Student: The target is a T9SS C-terminal target domain-containing protein from Flavobacteriaceae.

Target sequence: MKQKYILYILFSLFISVSGIAQEKKNTSTKTDGIEGLQIFPNPVTNGRIYISTDQNSNSREVEIYDMLGKKVYEVTLYGNNKEINISNLNPGIYLIKVKENNTSATRKLVIK

Starting nanobody: EVQLVESGGGLVQPGGSLRLSCVGSGRSLEYFILGWYRQAPGQEPEFLARILFTGITQYADSVKGRFTISRDLAKSTVYLQMDYLKPEDTAVYYCNAYDITESENAWGQGTQVTVSS

A model of the two together, with the target as the first chain:
Amino acid sequence: MKQKYILYILFSLFISVSGIAQEKKNTSTKTDGIEGLQIFPNPVTNGRIYISTDQNSNSREVEIYDMLGKKVYEVTLYGNNKEINISNLNPGIYLIKVKENNTSATRKLVIK
Amino acid sequence: EVQLVESGGGLVQPGGSLRLSCVGSGRSLEYFILGWYRQAPGQEPEFLARILFTGITQYADSVKGRFTISRDLAKSTVYLQMDYLKPEDTAVYYCNAYDITESENAWGQGTQVTVSS
């Protein structure tokens, strides 16, 4: 009886992550990188960073995560908009993820 | 997708030590939060230790001072050194890797640790 509940808990965790995220990721986002991706300046000191790529895209999604895994910033950039304002984020080490044309890339971001 | 395989479990006497290993494959573990959990029969799963992508470690109070998490990114491996083992440490031990930017967990199949005379 108790082992059955343990299996449900572990099974639920595995199924939730694998079924939802993997299927969506496999059909909508590839993780093999973005050609010509530049994220600068890094380290950033004035709260403004610029994101450029080689591809002509209608939109570009940007997400920033703290070291505990919490998403602390999210924006979609349209057209030729390359600038994001992150002056509200505290100094520290972050991960920044850029999604464009069903591909994505992640970089370490240092905010000073 | 990351696949995790634990090893190093077994039978050990009270006061003894074990070192668990968890080898990841498929992707680099560089931007993951890596951790160890355990579950004894009939008990809720228990967090033990984690290591953040920056290298900072965190421990549950129940194992602080006895257990040490570490990693070797070049070998795609995370370790749990367990010292001064007690019968209440008997459980199946699971490795976890949390992909921060995909918000996805990977779990190993578990390795049994039994602490008994």

Tutor: All structures and binding effects here are inferred by computation, not measured.

Student: What does the first step, Y31F, T54I and T101P in the nanobody, do?

Tutor: Predicted affinity rises sharply, making this the baseline for further edits. In a shifted pose, Phe31 still meets target Leu95 and Thr106, and Ile54 target Met67 and Ile93. Pro101 keeps threonine's contact with target Leu95 and backbone hydrogen bond to Lys97, but trades Tyr65 for Thr106. Shedding hydroxyls may suit this largely nonpolar surface, and proline may stiffen CDR3, though no edit is isolated.

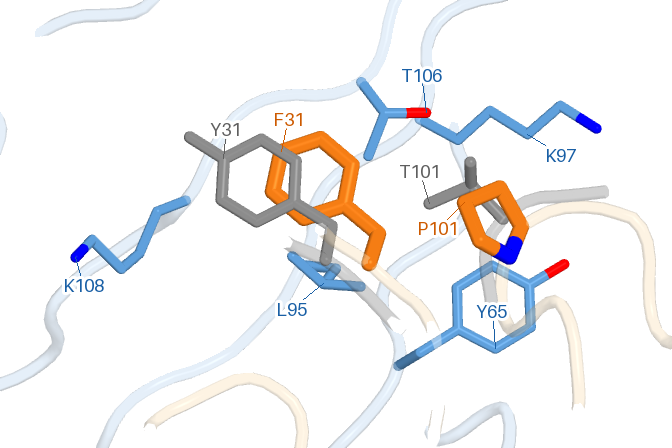
T101P and Y31F near target Leu95, Lys97 and Thr106, with old side chains gray, new ones orange and target residues blue. Only one of the repeated predictions is pictured each time, with dashes for its possible hydrogen bonds; the discussion ignores those that don't recur across predictions.

Student: What about F31L and Q58M?

Tutor: The modelled interface deteriorates badly. Leu31 retains phenylalanine's partners, and Met58, like glutamine, only grazes target Leu68. The binder shifts, gaining a salt bridge to target Lys108 and contact with Tyr65, but its Ile33 and Leu52 leave target Leu68, and Phe53 leaves target Ile93. That lost packing may outweigh the gains.

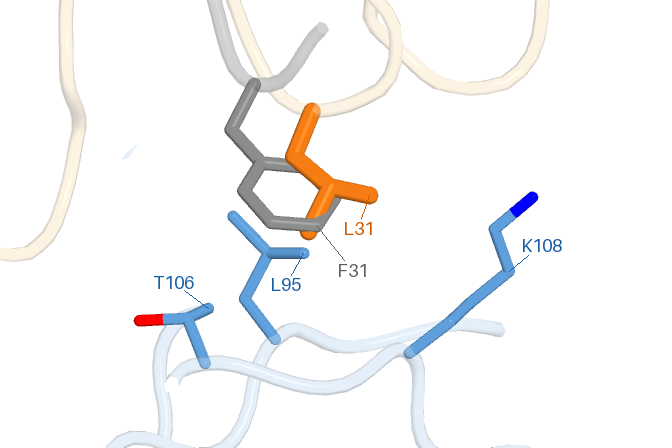
F31L beside target Leu95, Thr106 and Lys108.

Student: And S28T, I33N, P101M and N105L?

Tutor: Expect a much weaker binder. No reliable pose emerges, so the new contacts are unknown. Asparagine puts a polar amide where Ile33 met target Leu68, while methionine removes proline's rigidity beside target Leu95. Either could matter.

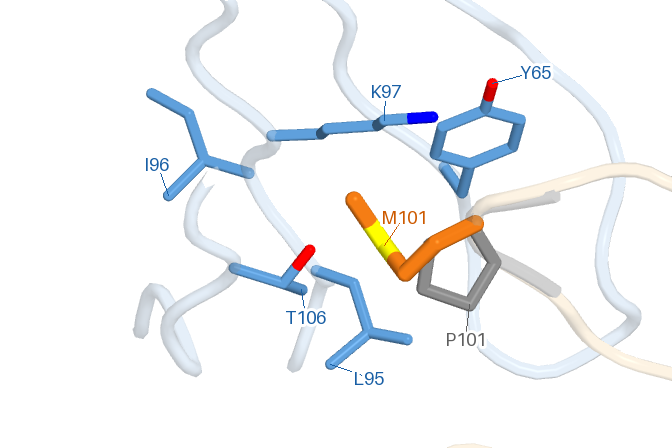
P101M overlaid on the earlier pose, near target Leu95, Lys97 and Thr106.

Student: How do R27N, I33V and L52W fare?

Tutor: Predicted affinity falls steeply, and the binder cannot be placed with confidence. Ile33 and Leu52 both rested against target Leu68. Valine may be too short there, or tryptophan too bulky, although both are hydrophobic.

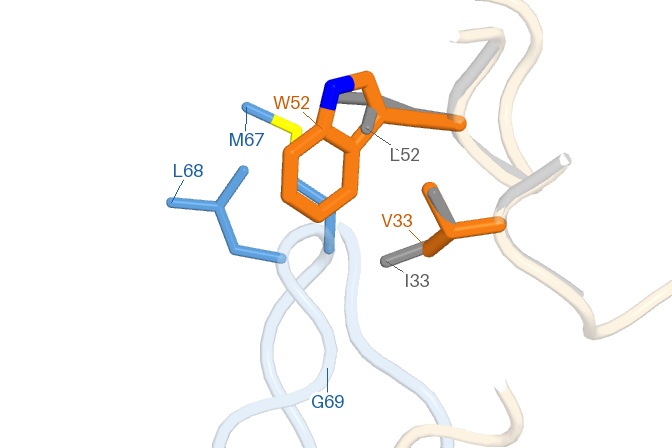
L52W and I33V on the earlier pose, beside target Met67 and Leu68.

Student: What follows from F32S, L52F, N96R and N105R?

Tutor: The modelled interface improves, and all four carry forward. The pose shifts, with Phe52 inheriting leucine's contacts to target Met67 and Leu68, perhaps covering them more fully. Binder position 105 moves from target Leu13 to Phe14, while 32 and 96 make no lasting contact before or after. The credit belongs to the set.

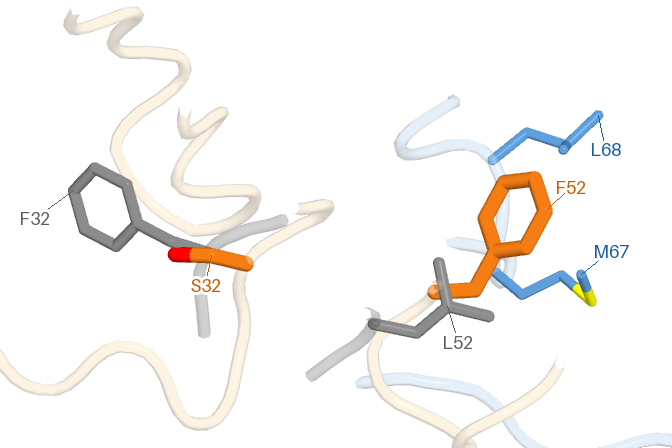
L52F and F32S with target Met67 and Leu68.

Student: What about R27A, I100T and E104N?

Tutor: They are predicted to be very damaging, leaving the pose uncertain. Arg27 and Glu104 had little or no contact, whereas Ile100 lay against target Tyr65, Gly69 and Leu95. A smaller, polar threonine on that patch is the likeliest cause.

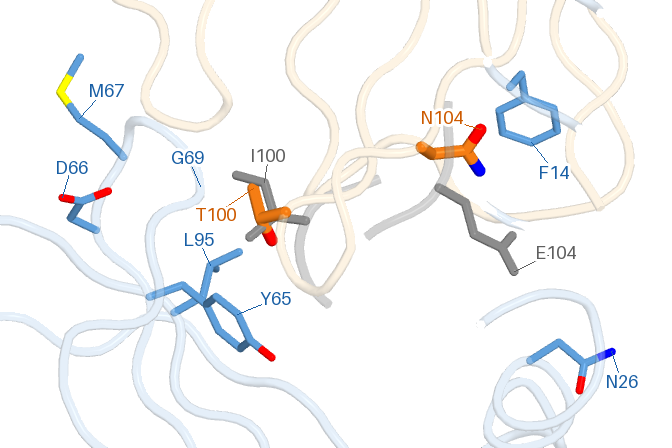
I100T and E104N on the earlier pose, with target Asn26, Tyr65 and Leu95.

Student: And F53K, I54L, I100L and R105M?

Tutor: Predicted affinity drops far below the baseline, with no dependable pose. Phe53 spanned target Met67, Ile93, Tyr94, Leu95 and Lys108. Lysine removes that ring and could repel target Lys108, though the accompanying edits also alter contacting residues.

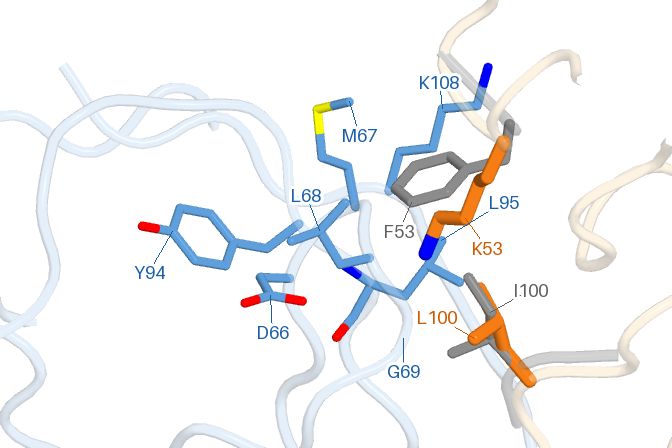
F53K and I100L on the earlier pose, near target Met67, Leu95 and Lys108.

Student: What happens with I33F, F53M, I54M and E102H?

Tutor: This is expected to be a far weaker binder, and its placement is unresolved. Methionine lacks Phe53's flat face, and histidine lacks the negative charge behind Glu102's salt bridge to target Lys97. Phe33 might also crowd target Leu68.

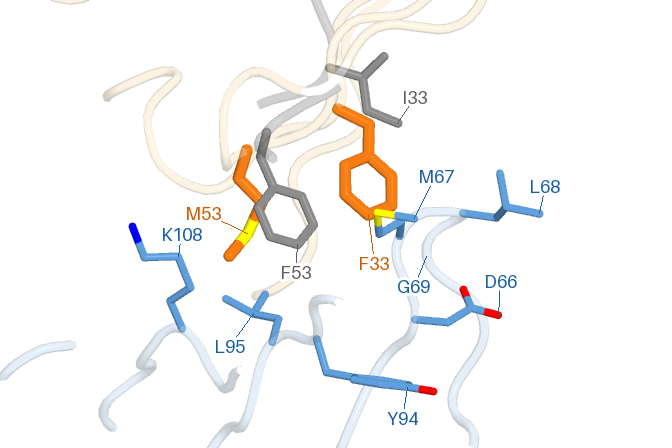
F53M and I33F with target Met67, Leu68 and Leu95.

Student: How about I100Y and E102A?

Tutor: The modelled interface deteriorates severely, leaving no trustworthy pose. Tyrosine may not fit where Ile100 met target Gly69 and Leu95, and alanine cannot pair with target Lys97. This step cannot separate shape from charge.

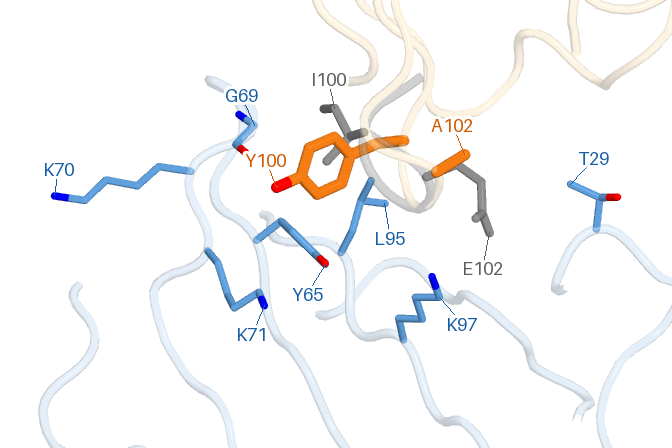
I100Y and E102A on the earlier pose, near target Tyr65, Leu95 and Lys97.

Student: And I54K, I100V, E102S and E104W?

Tutor: Predicted affinity falls a long way, and the new contacts cannot be read. Serine gives up the charge facing target Lys97, valine trims Ile100's packing surface, and lysine brings a charge where Ile54 met nonpolar target Met67 and Ile93. Any could contribute.

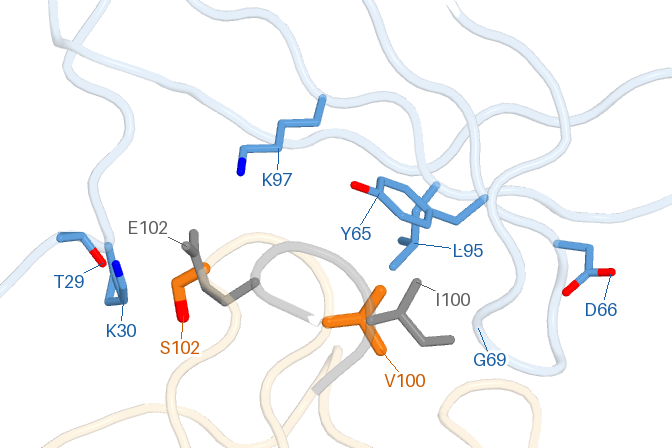
I100V and E102S with target Tyr65, Leu95 and Lys97.

Student: What do R27L, I56F and P101A do?

Tutor: They are predicted to be strongly damaging. Position 27 stays out of contact, and Phe56 engages target Met67 more than isoleucine did. Ala101 keeps the backbone bond to target Lys97 but loses Leu95. As the binder shifts, its Phe53 leaves target Ile93 and Glu102's salt bridge breaks. New contacts from binder Tyr98 to target Gly69, and binder Ser103 to target Lys97, apparently cannot compensate.

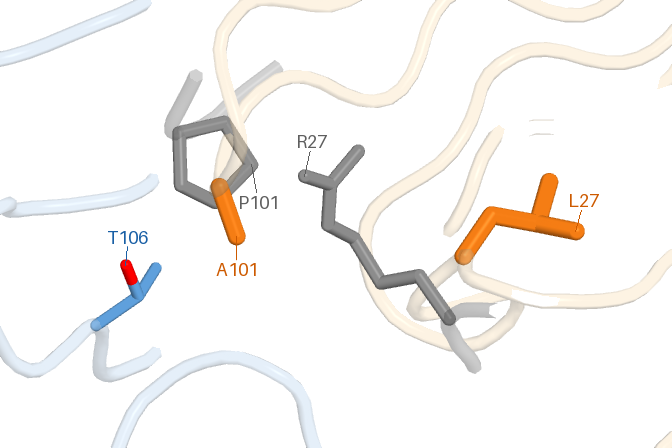
P101A and R27L with target Thr106, the old binder overlaid on the new pose.

Student: What about F31R, I33T and F53L?

Tutor: A much weaker binder is expected, with no settled pose. Phe31 and Phe53 both pressed on target Leu95, and Ile33 on target Leu68. Removing both rings while adding polarity probably undermines this hydrophobic packing.

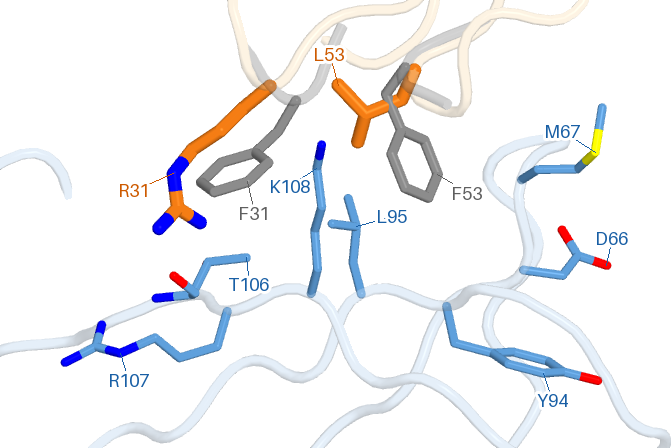
F53L and F31R on the earlier pose, near target Met67, Leu95 and Thr106.

Student: And I33P with F52N?

Tutor: Predicted affinity falls heavily, and the pose is unclear. Both original residues covered target Leu68. Asparagine is a poor partner for a leucine, and proline may distort the binder's backbone.

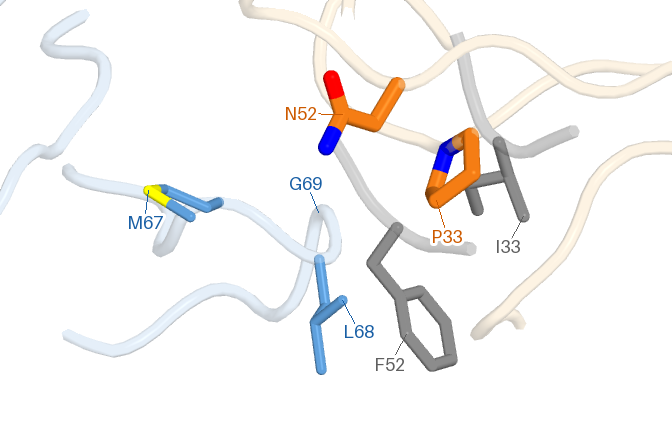
I33P and F52N beside target Met67, Leu68 and Gly69.

Student: How do I54T and S103G fare?

Tutor: They are predicted to be advantageous, and both join the baseline. The pose shifts, but the restored Thr54 touches target Met67 and Ile93 as isoleucine did, and position 103 has no lasting contact either way. The contacts don't explain the gain, which does caution against crediting T54I for the first step.

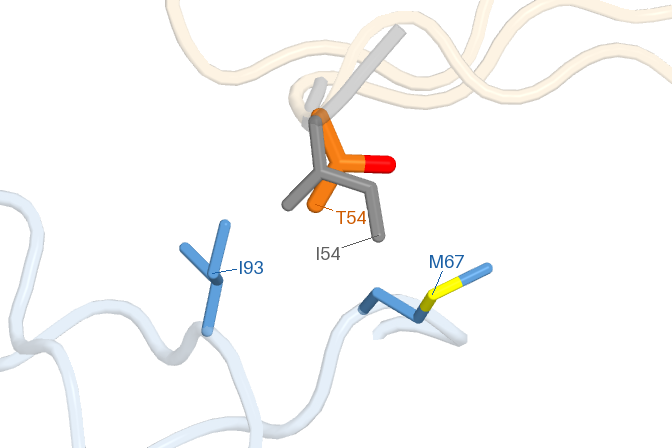
I54T beside target Met67 and Ile93.

Student: What comes of R27F, F52D, I100G and E102I?

Tutor: The modelled interface deteriorates greatly, with no credible placement. Aspartate puts charge where Phe52 covered target Met67 and Leu68, glycine deletes Ile100's side chain, and isoleucine cannot form the salt bridge to target Lys97. Each is a plausible cost.

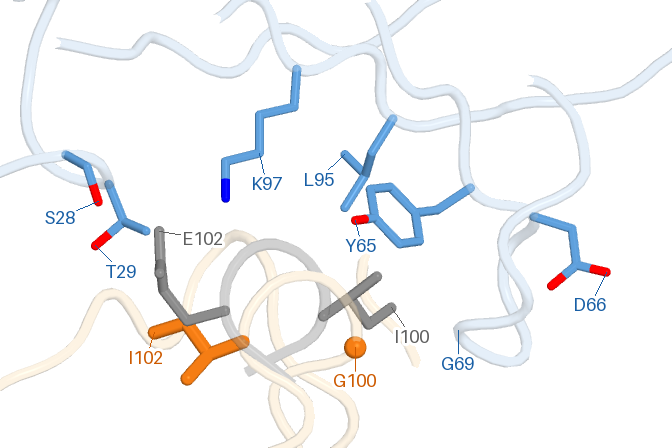
I100G and E102I on the earlier pose, near target Tyr65, Leu95 and Lys97.

Student: And T54W with I56F?

Tutor: Predicted affinity falls sharply. Trp54 keeps threonine's partners, but in the shifted pose binder positions 52 and 56 both lose target Met67. Pro101 gains a backbone hydrogen bond to target Tyr65, seemingly too little in return. The larger rings may keep CDR2 from seating closely.

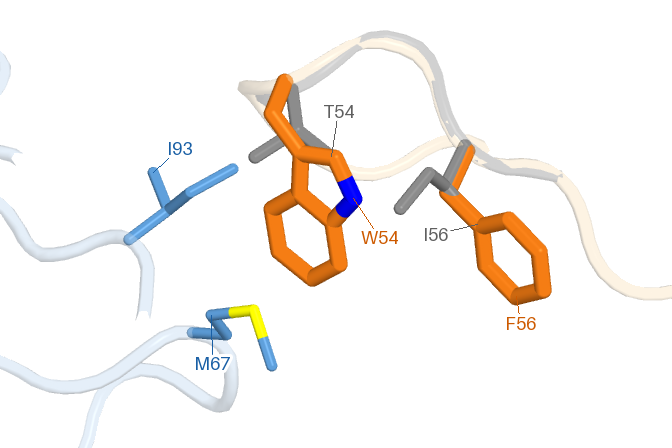
T54W and I56F near target Met67 and Ile93, the old binder overlaid on the new pose.

Student: What about F53M, Y98H, D99Y and P101M?

Tutor: The set is predicted to be highly damaging, and yields no firm pose. Tyr98 and Asp99 had little or no contact, so suspicion falls on losing the rings of Phe53 and Pro101, which both lay against target Leu95.

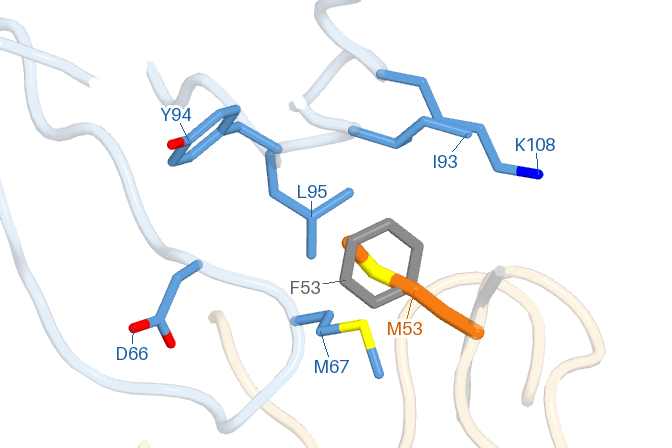
F53M on the earlier pose, with target Met67, Ile93 and Leu95.

Student: And I33R, F53Y, T54E and D99N?

Tutor: This is expected to bind far more weakly, in an undetermined pose. Arginine and glutamate introduce charges where the binder met target Leu68, Met67 and Ile93, and burying unpaired charges is costly. Tyrosine's added hydroxyl cannot be judged separately.

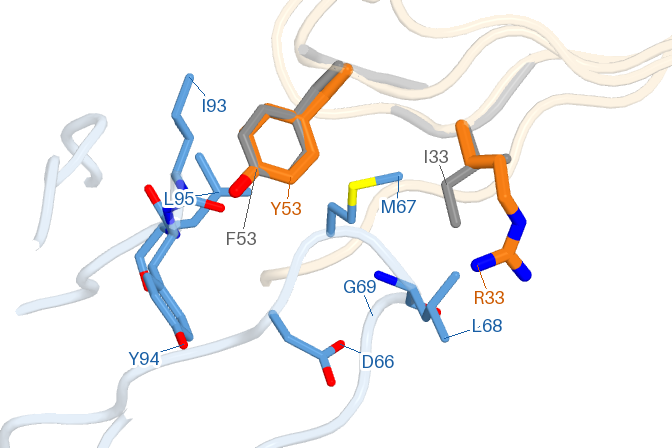
F53Y and I33R on the earlier pose, near target Met67, Leu68 and Ile93.

Student: Which design comes out best?

Tutor: The baseline reached with I54T and S103G, expected to be a much stronger binder than the start. It carries Y31F, F32S, L52F, N96R, T101P, S103G and N105R, with position 54 back at threonine.

Its sequence: EVQLVESGGGLVQPGGSLRLSCVGSGRSLEFSILGWYRQAPGQEPEFLARIFFTGITQYADSVKGRFTISRDLAKSTVYLQMDYLKPEDTAVYYCRAYDIPEGERAWGQGTQVTVSS

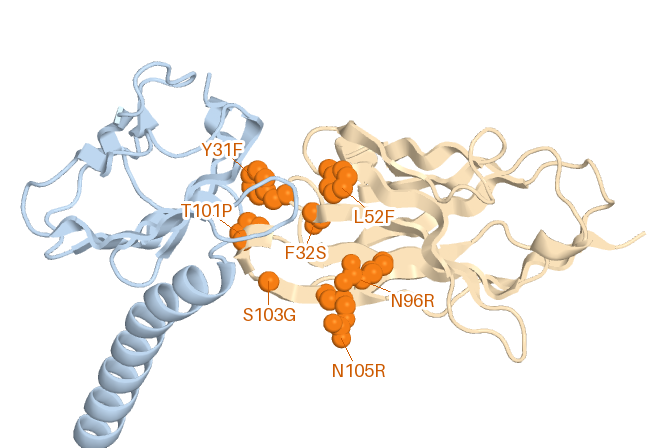
The final complex, target pale blue and binder pale orange, with side chains that differ from the start as orange spheres.

Student: What does this target want from a binder?

Tutor: The predictions favor closely fitted hydrophobic cover over target Met67, Leu68, Ile93 and Leu95. On the binder, that means phenylalanines at 31, 52 and 53, isoleucines at 33, 56 and 100, and a compact residue such as threonine at 54. They also favor Pro101 and Glu102, which hold target Lys97 through a backbone hydrogen bond and a salt bridge, respectively.

They disfavor charged or polar replacements at 33, 52, 53 and 100, large rings at 54 and 56 together, and losing the acid at 102. Even conservative swaps at 33 and 100 appear only in designs predicted to be much weaker. Since every step combines edits, these preferences remain inferences about individual positions.